# Mutational analysis of a minibinder against an FCD domain-containing protein

The target was an FCD domain-containing protein from Alphaproteobacteria, possibly a single domain of it, with the sequence: MTWRDDLDALQFVAKNHGNCLVHRRAFRALLQKPPLQRDCEAFFQEHREAFEAAASAKIDAKTIADGVNFHLNSRQIRASLEEMGAGSRSQFVE

The starting design was an 82-residue minibinder with the sequence: MSDRERVEAVVEHLVEGLRREFPGLSEEEIEAARRIFRRSARAALRFLGSEGLEPLLSPEYTDLEHLARKAREAARRARAAR

Computed backbone of the complex, before any changes:
């Protein structure tokens, strides 16, 4: 992944071989604080699978072509985080 | 509407938001912010196409507090260079 200072966003490659952008504002919503670039990068690295799953879901839902760039908002990422957290949570629920 | 006109409309929208949320910014700081916003809007168009400007108009995608901080820093550097 790469930080795009000109877009104020994190960039990563999605399954369609295009670039997916996640803006600092989306991380602010997810972290509930004004994040530094390193906070955004750390959160992405910690939850990479959720970000990739959210990107994949958007590619499929919008039929995004190979190589086409796109972006995610915090709601799309949160939905993925909750879906994966629900799976983890079910492992610990009695 | 041309890409240039779209970029300028987005820049003015963001400046309006910045003035509202941070009324203490000087005109020098606002001018620095315009340059930052214009660079970002042009990059978004180049990278994402015309749909790339829509996130800049949404509070979900634009961190005005961070941009105000960057504008203040840019104005300080410009003032110090004089």
């Amino acid at each position: 992944m790469t930080w795009r200072d000109d877009l104020d966003a994190l960039q990563f490659v999605a399954k369609n071989h295009g670039n997916c952008l996640v803006h600092r504002r989306a991380f602010r919503a997810l972290l509930q604080k004004p994040p530094l670039q390193r906070d955004c990068e750390a959160f992405f690295q910690e939850h990479r699978e959720a970000f990739e799953a959210a990107a994949s879901a958007k590619i499929d839902a919008k039929t995004i072509a190979d190589g086409v760039n796109f972006h995610l908002n915090s709601r799309q990422i949160r939905a993925s985080l909750e879906e994966m957290g629900a799976g983890s949570r079910s492992q610990f629920v009695e | 509407m041309s890409d240039r006109e779209r970029v300028e409309a987005v820049v003015e929208h963001l400046v309006e938001g910045l003035r509202r949320e941070f009324p203490g910014l000087s005109e020098e700081e606002i001018e620095a912010a315009r340059r930052i916003f214009r660079r970002s809007a042009r990059a978004a168009l180049r990278f994402l196409g015309s749909e790339g400007l829509e996130p800049l108009l949404s509070p979900e995608y634009t961190d005005l507090e961070h941009l105000a901080r960057k504008a203040r820093e840019a104005a300080r550097r410009a003032r110090a260079a004089r």

The site on the target combined hydrophobic side chains (Leu7, Leu21, Phe70), histidines and asparagines (His23, His71, Asn19, Asn69, Asn73), an acidic loop (Asp5, Asp6) and basic residues on helices (Arg24, Arg25, Arg28, Arg75). Helix 2 of the starting binder lay against target Asp6 and Leu7, the following loop against Leu21 and Asn69, and helix 3 against His71. The binder's next loop and helix 4 reached target His23, Asn73 and the helical arginines.

All structures and binding effects described here came from computational prediction, and none was measured in a laboratory. Each design was made from, and compared with, the best one up to that point, called the current lead.

1. The mutation F47M made predicted binding stronger, and this design became the current lead. In the binder loop after helix 2, Phe47 had rested against target Arg4, Leu7, Gln11, Asn19, Leu21 and Asn69. Met47 gave up Arg4 and Leu7 but kept the others, along with a backbone hydrogen bond to Asn69. The contacts alone did not explain the gain, although a flexible hydrophobic chain may have fitted this surface more easily than a rigid ring.

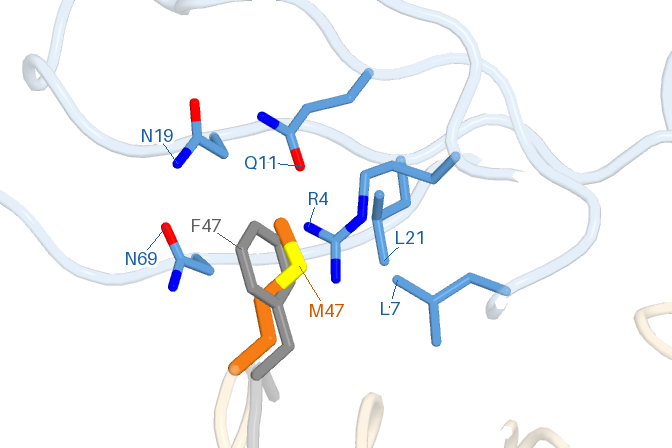
Binder mutation F47M, with the old side chain in gray, the new one in orange, and target Arg4, Leu7, Gln11, Asn19, Leu21 and Asn69 in blue. Throughout, dashed lines are the polar contacts of just the one model drawn; the text counts only contacts that most of the models share.

2. M47D/Y61Q/H66Y was predicted to destabilize the complex and was discarded. Binder Asp47 formed a salt bridge with target Arg4 but lost the methionine's packing around Leu21. Binder Tyr61 had lain against target His23, His71 and Asn73 and hydrogen-bonded to Asn73, whereas Gln61 made no lasting contact. Binder Tyr66 preserved the histidine's interactions with target Arg24. Elsewhere, binder Arg46 paired with target Asp6 while approaching the like-charged Arg4, and binder Lys70 lost a salt bridge to target Asp5. Lost packing at positions 47 and 61 was a plausible cause, but no mutation was isolated.

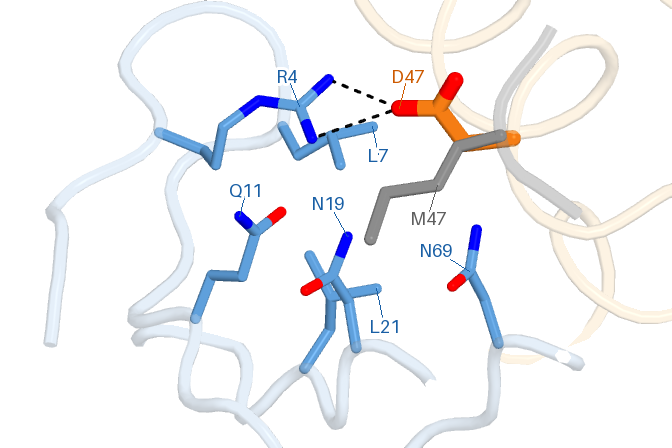
Binder mutation M47D beside target Arg4, Leu7, Gln11, Asn19, Leu21 and Asn69.

3. With Y61F, predicted binding was weaker, so the tyrosine was retained. Binder Phe61 still lay against target His23, His71 and Asn73, and also reached Leu72, but had no hydroxyl with which to hydrogen-bond to Asn73. This suggested that the polar tip of tyrosine contributed something at this partly polar patch that the ring alone could not supply.

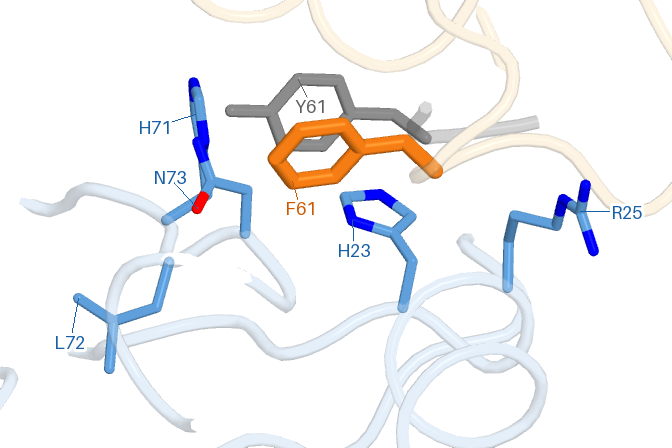
Binder mutation Y61F with target His23, Arg25, His71, Leu72 and Asn73.

4. The L48P design was superior by the score and became the current lead. Binder Leu48 had made side-chain contact with target Leu21, Asn69 and Phe70. Pro48 instead engaged Asn69 through backbone hydrogen bonding, while binder Met47 lost its own backbone bond to that residue. Binder Glu51 also gained a salt bridge to target Lys58 and hydrogen bonds to His71, including its backbone. Proline restricts the main chain, so it may have favored a loop shape whose polar contacts outweighed the lost packing.

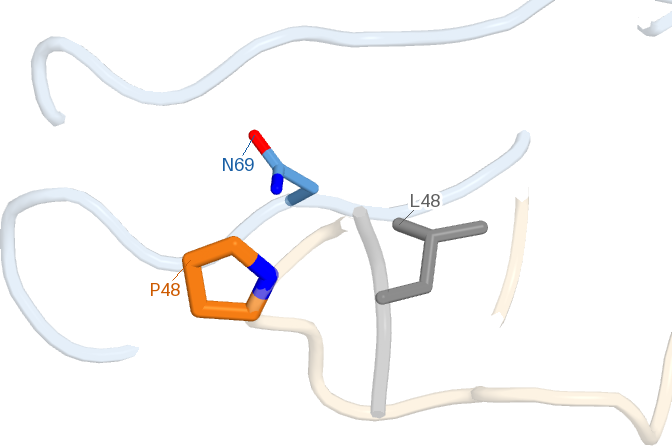
Binder mutation L48P near target Asn69, with the old binder laid onto the new pose.

5. A43G made predicted binding far weaker and was not kept. Ala43, on binder helix 2, had fitted against target Asp6 and Leu7, whereas Gly43 only grazed Leu7. Glycine removes a methyl group and generally makes helices less stable, and either effect could have been costly in this sequence background.

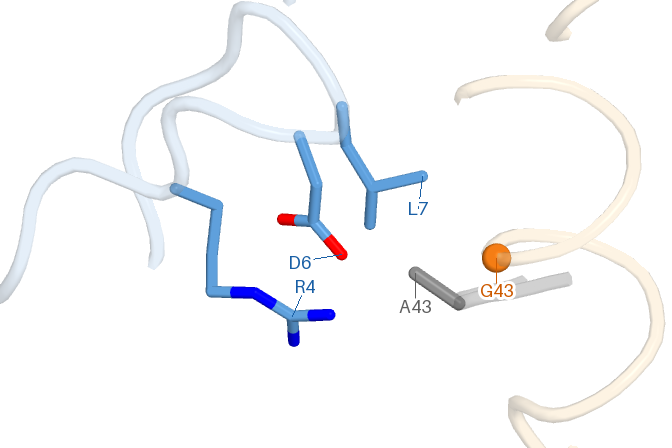
Binder mutation A43G opposite target Arg4, Asp6 and Leu7.

6. R39H/E51Q/T62W was far inferior by the score, and the current lead stood. In that lead, binder Arg39 formed a salt bridge with target Asp5 and lay against Asp6, binder Glu51 engaged target Lys58 and His71, and binder Thr62 only brushed target Arg25. The variant could not be placed reliably on the target, so its contacts were unknown. Removing complementary charges or adding a bulky tryptophan might have been responsible, but the effects could not be separated.

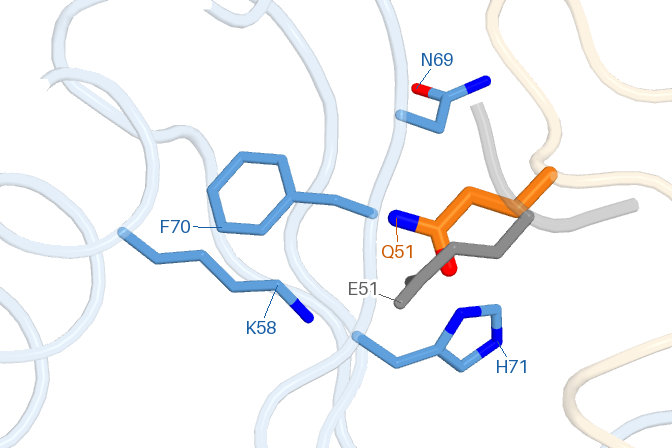
Binder mutation E51Q with target Lys58, Asn69, Phe70 and His71, the variant laid onto the earlier design's pose.

7. R69E was predicted to destabilize the complex and was set aside. Neither arginine nor glutamate at this position on binder helix 4 held a persistent contact with the target. Binder Glu60 gained a salt bridge to target Arg75, while binder Glu51 lost a hydrogen bond to target His71. These opposing, indirect changes offered no clear explanation.

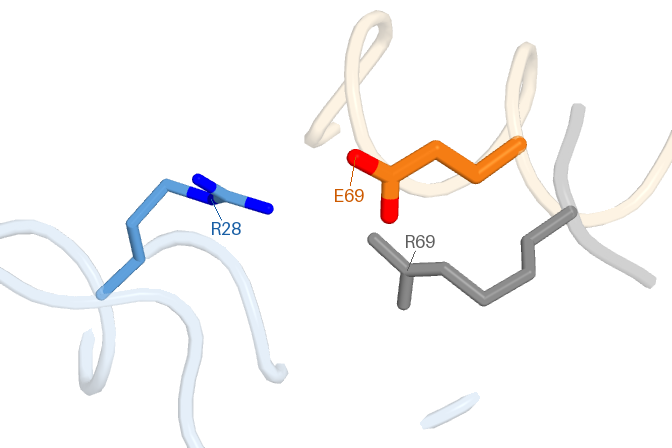
Binder mutation R69E shown with target Arg28.

8. Predicted binding was far weaker for M47N/Y61H/T62E, which was rejected. In the current lead, binder Met47 lay against target Leu21 and Asn69, binder Tyr61 covered target His23, His71 and Asn73, and binder Thr62 scarcely reached target Arg25. No dependable bound arrangement emerged for the variant. As in design 2, more polar residues at positions 47 and 61 accompanied a loss, consistent with a need for packing there, although Glu62 may also have contributed.

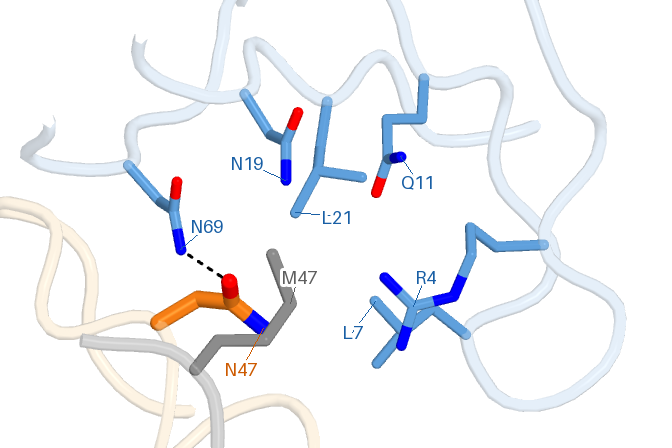
Binder mutation M47N with target Arg4, Leu7, Gln11, Asn19, Leu21 and Asn69.

9. S40T/L67A was predicted to stabilize the complex, and both mutations were carried forward. On binder helix 2, Thr40 kept the serine's hydrogen bond to the backbone of target Asp6 and added packing against Leu7. Binder position 67 had no lasting target contact before or after. Binder Met47 also regained target Asn19, and binder Glu60 paired with target Arg75. Threonine's extra methyl group beside a leucine was a reasonable explanation, though a contribution from L67A could not be excluded.

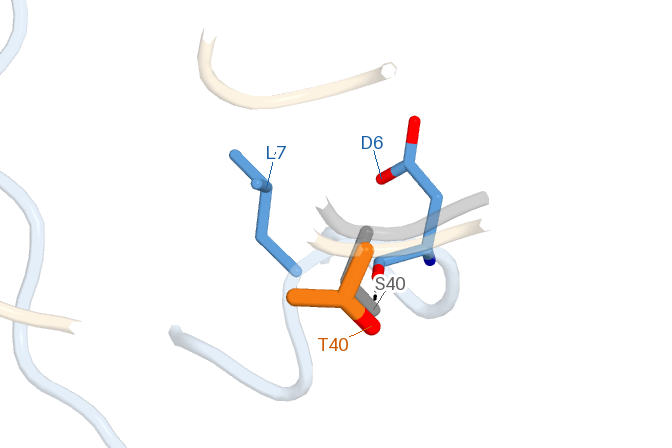
Binder mutation S40T beside target Asp6 and Leu7.

10. A43G, now made in the lead containing Thr40, was inferior by the score and was dropped. The alanine's packing against target Asp6 and Leu7 gave way to glancing contact with Arg4, Asp6 and Leu7, and binder Glu51 lost its packing against target Phe70. The penalty was smaller than in design 5, suggesting that the value of this methyl group depended on the surrounding sequence.

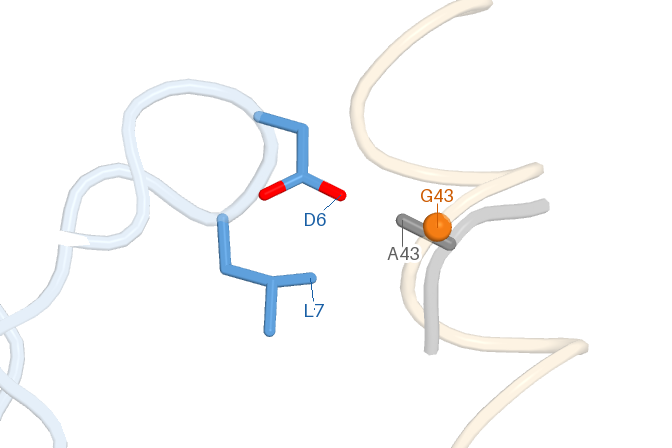
Binder mutation A43G facing target Asp6 and Leu7.

11. E60L/E65D was predicted to destabilize the complex greatly and was not adopted. Binder Glu60 had formed a hydrogen bond to target Asn73 and a salt bridge to Arg75, while binder Glu65 had lain along target Arg28 and paired with its charge. The variant's position on the target was too uncertain to assign contacts. Leucine cannot make the polar interactions of glutamate, and aspartate keeps the charge with a shorter reach, so either mutation could have impaired the match to these arginines.

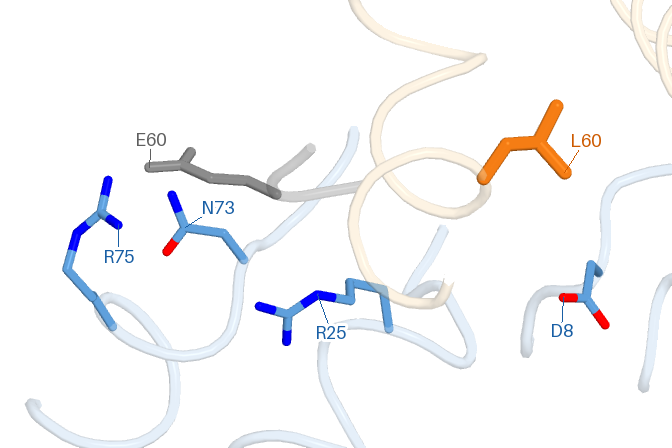
Binder mutation E60L with target Asp8, Arg25, Asn73 and Arg75, the variant laid onto the earlier design's pose.

12. P55V left predicted binding essentially unchanged, and the current lead was retained. Valine on binder helix 3 rested against target His71, as proline had. Binder Glu51 gained packing against target His71, and binder Tyr61 gained contact with target Leu72 and a hydrogen bond to Asn73, but these additions brought no evident advantage.

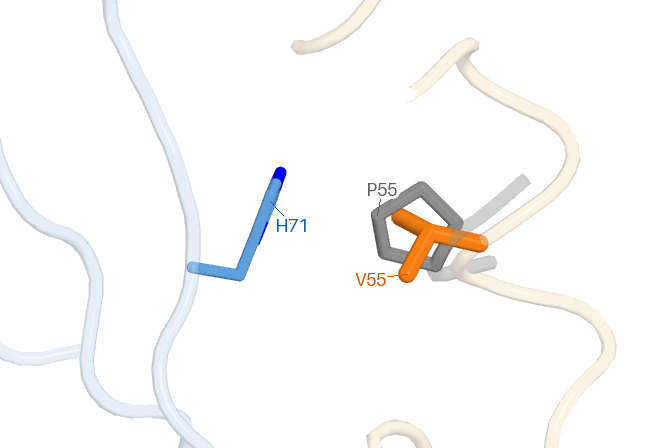
Binder mutation P55V next to target His71.

13. G17Q/A43G/P55V gave stronger predicted binding, and all three mutations entered the current lead. Position 17 on binder helix 1 had no persistent target contact as either residue. Binder Gly43 again only skimmed target Arg4, Asp6 and Leu7, and binder Val55 stayed against target His71. Binder Arg46 gained a salt bridge to target Asp6, while binder Glu51 and Tyr61 added packing against target His71 and Leu72, respectively. Since A43G alone had been unfavorable and P55V neutral in the same lead, the gain presumably required Gln17 or an interplay among the mutations. Replacing a glycine may have steadied helix 1, but G17Q was not tested alone.

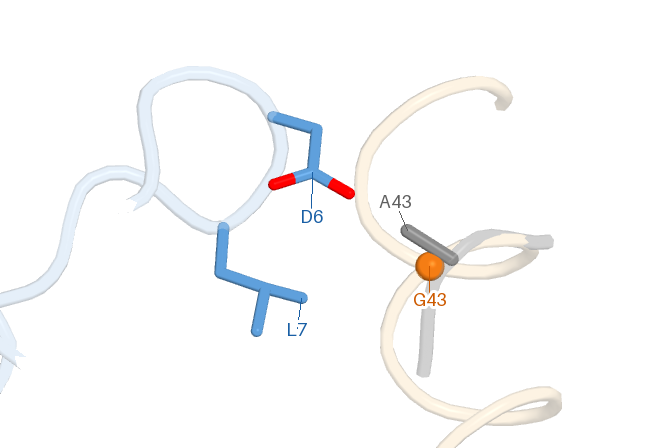
Binder mutation A43G shown with target Asp6 and Leu7.

14. S58N/R69E/E73R was superior by the score and became the current lead. None of the new binder side chains held a lasting target contact, and of the old ones only Arg69 had faintly touched target Pro34. Binder Asp63 gained packing against target Arg28. Binder Glu69 and Arg73 lay about a turn apart on helix 4, where opposite charges can attract. That might explain why R69E was accommodated here but not alone in design 7, although the interface contacts did not establish a cause.

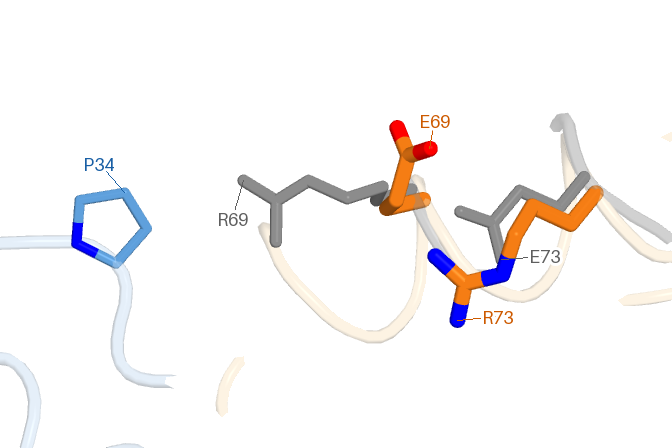
Binder mutations R69E and E73R with target Pro34.

15. The V11A design was about equal to the current lead by the score and was not carried forward. Neither residue at this position on binder helix 1 made sustained contact with the target, and the smaller side chain appeared to be tolerated.

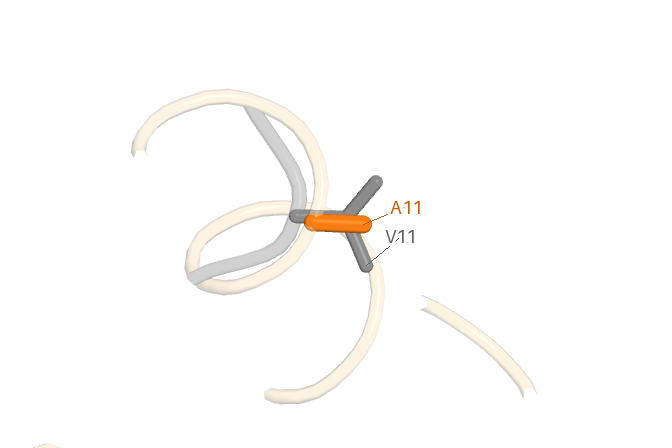
Binder mutation V11A, with no target residue near enough to be drawn.

16. V15L was predicted neither to stabilize nor to destabilize the complex appreciably, so the valine stayed. This position on binder helix 1 also lay away from the target, which probably explained why a modestly larger hydrophobic residue mattered little.

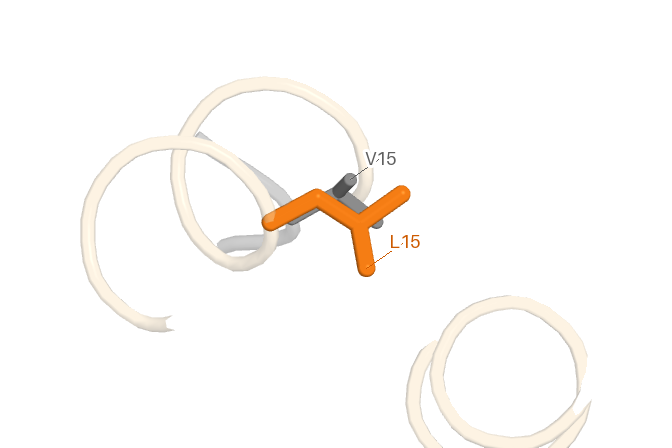
Binder mutation V15L, with no target residue close enough to appear.

The best design overall was design 14, which carried G17Q/S40T/A43G/F47M/L48P/P55V/S58N/R69E/E73R. Its predicted binding was far stronger than that of the starting design, and its interface was modelled with confidence.

Its sequence was: MSDRERVEAVVEHLVEQLRREFPGLSEEEIEAARRIFRRTARGALRMPGSEGLEVLLNPEYTDLEHAAEKARRAARRARAAR

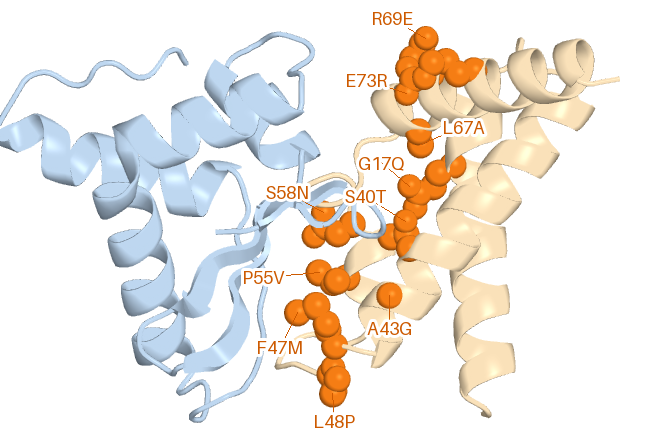
The whole final complex, with the target in pale blue, the binder in pale orange and the side chains that differ from the start as orange spheres.

Taken together, the predictions favored a binder with compact packing contacts supported by complementary charges. On binder helix 2, Arg39 paired with target Asp5, and Thr40 offered a hydroxyl to the backbone of target Asp6 while packing against Leu7. In the following loop, the preferred residues were a flexible hydrophobic methionine at position 47, against target Leu21, and a proline at 48. The backbones of binder Pro48 and Ser50 bonded to target Asn69. Either proline or valine at binder position 55 covered target His71, and tyrosine was preferred to phenylalanine at 61, against target His23, His71 and Asn73. Acidic binder residues met the target's basic ones, Glu51 at Lys58, Glu60 at Arg75, and Asp63 and Glu65 at Arg28, while binder His66 hydrogen-bonded to target Arg24.

The predictions disfavored designs that put small polar residues at binder position 47, replaced Tyr61, or removed or shortened the charged side chains at 39, 51, 60 and 65, although most of that evidence came from combined mutations. Binder Gly43 and Glu69 were each unfavorable alone yet present in the best design, so the predictions supported them only alongside their accompanying changes.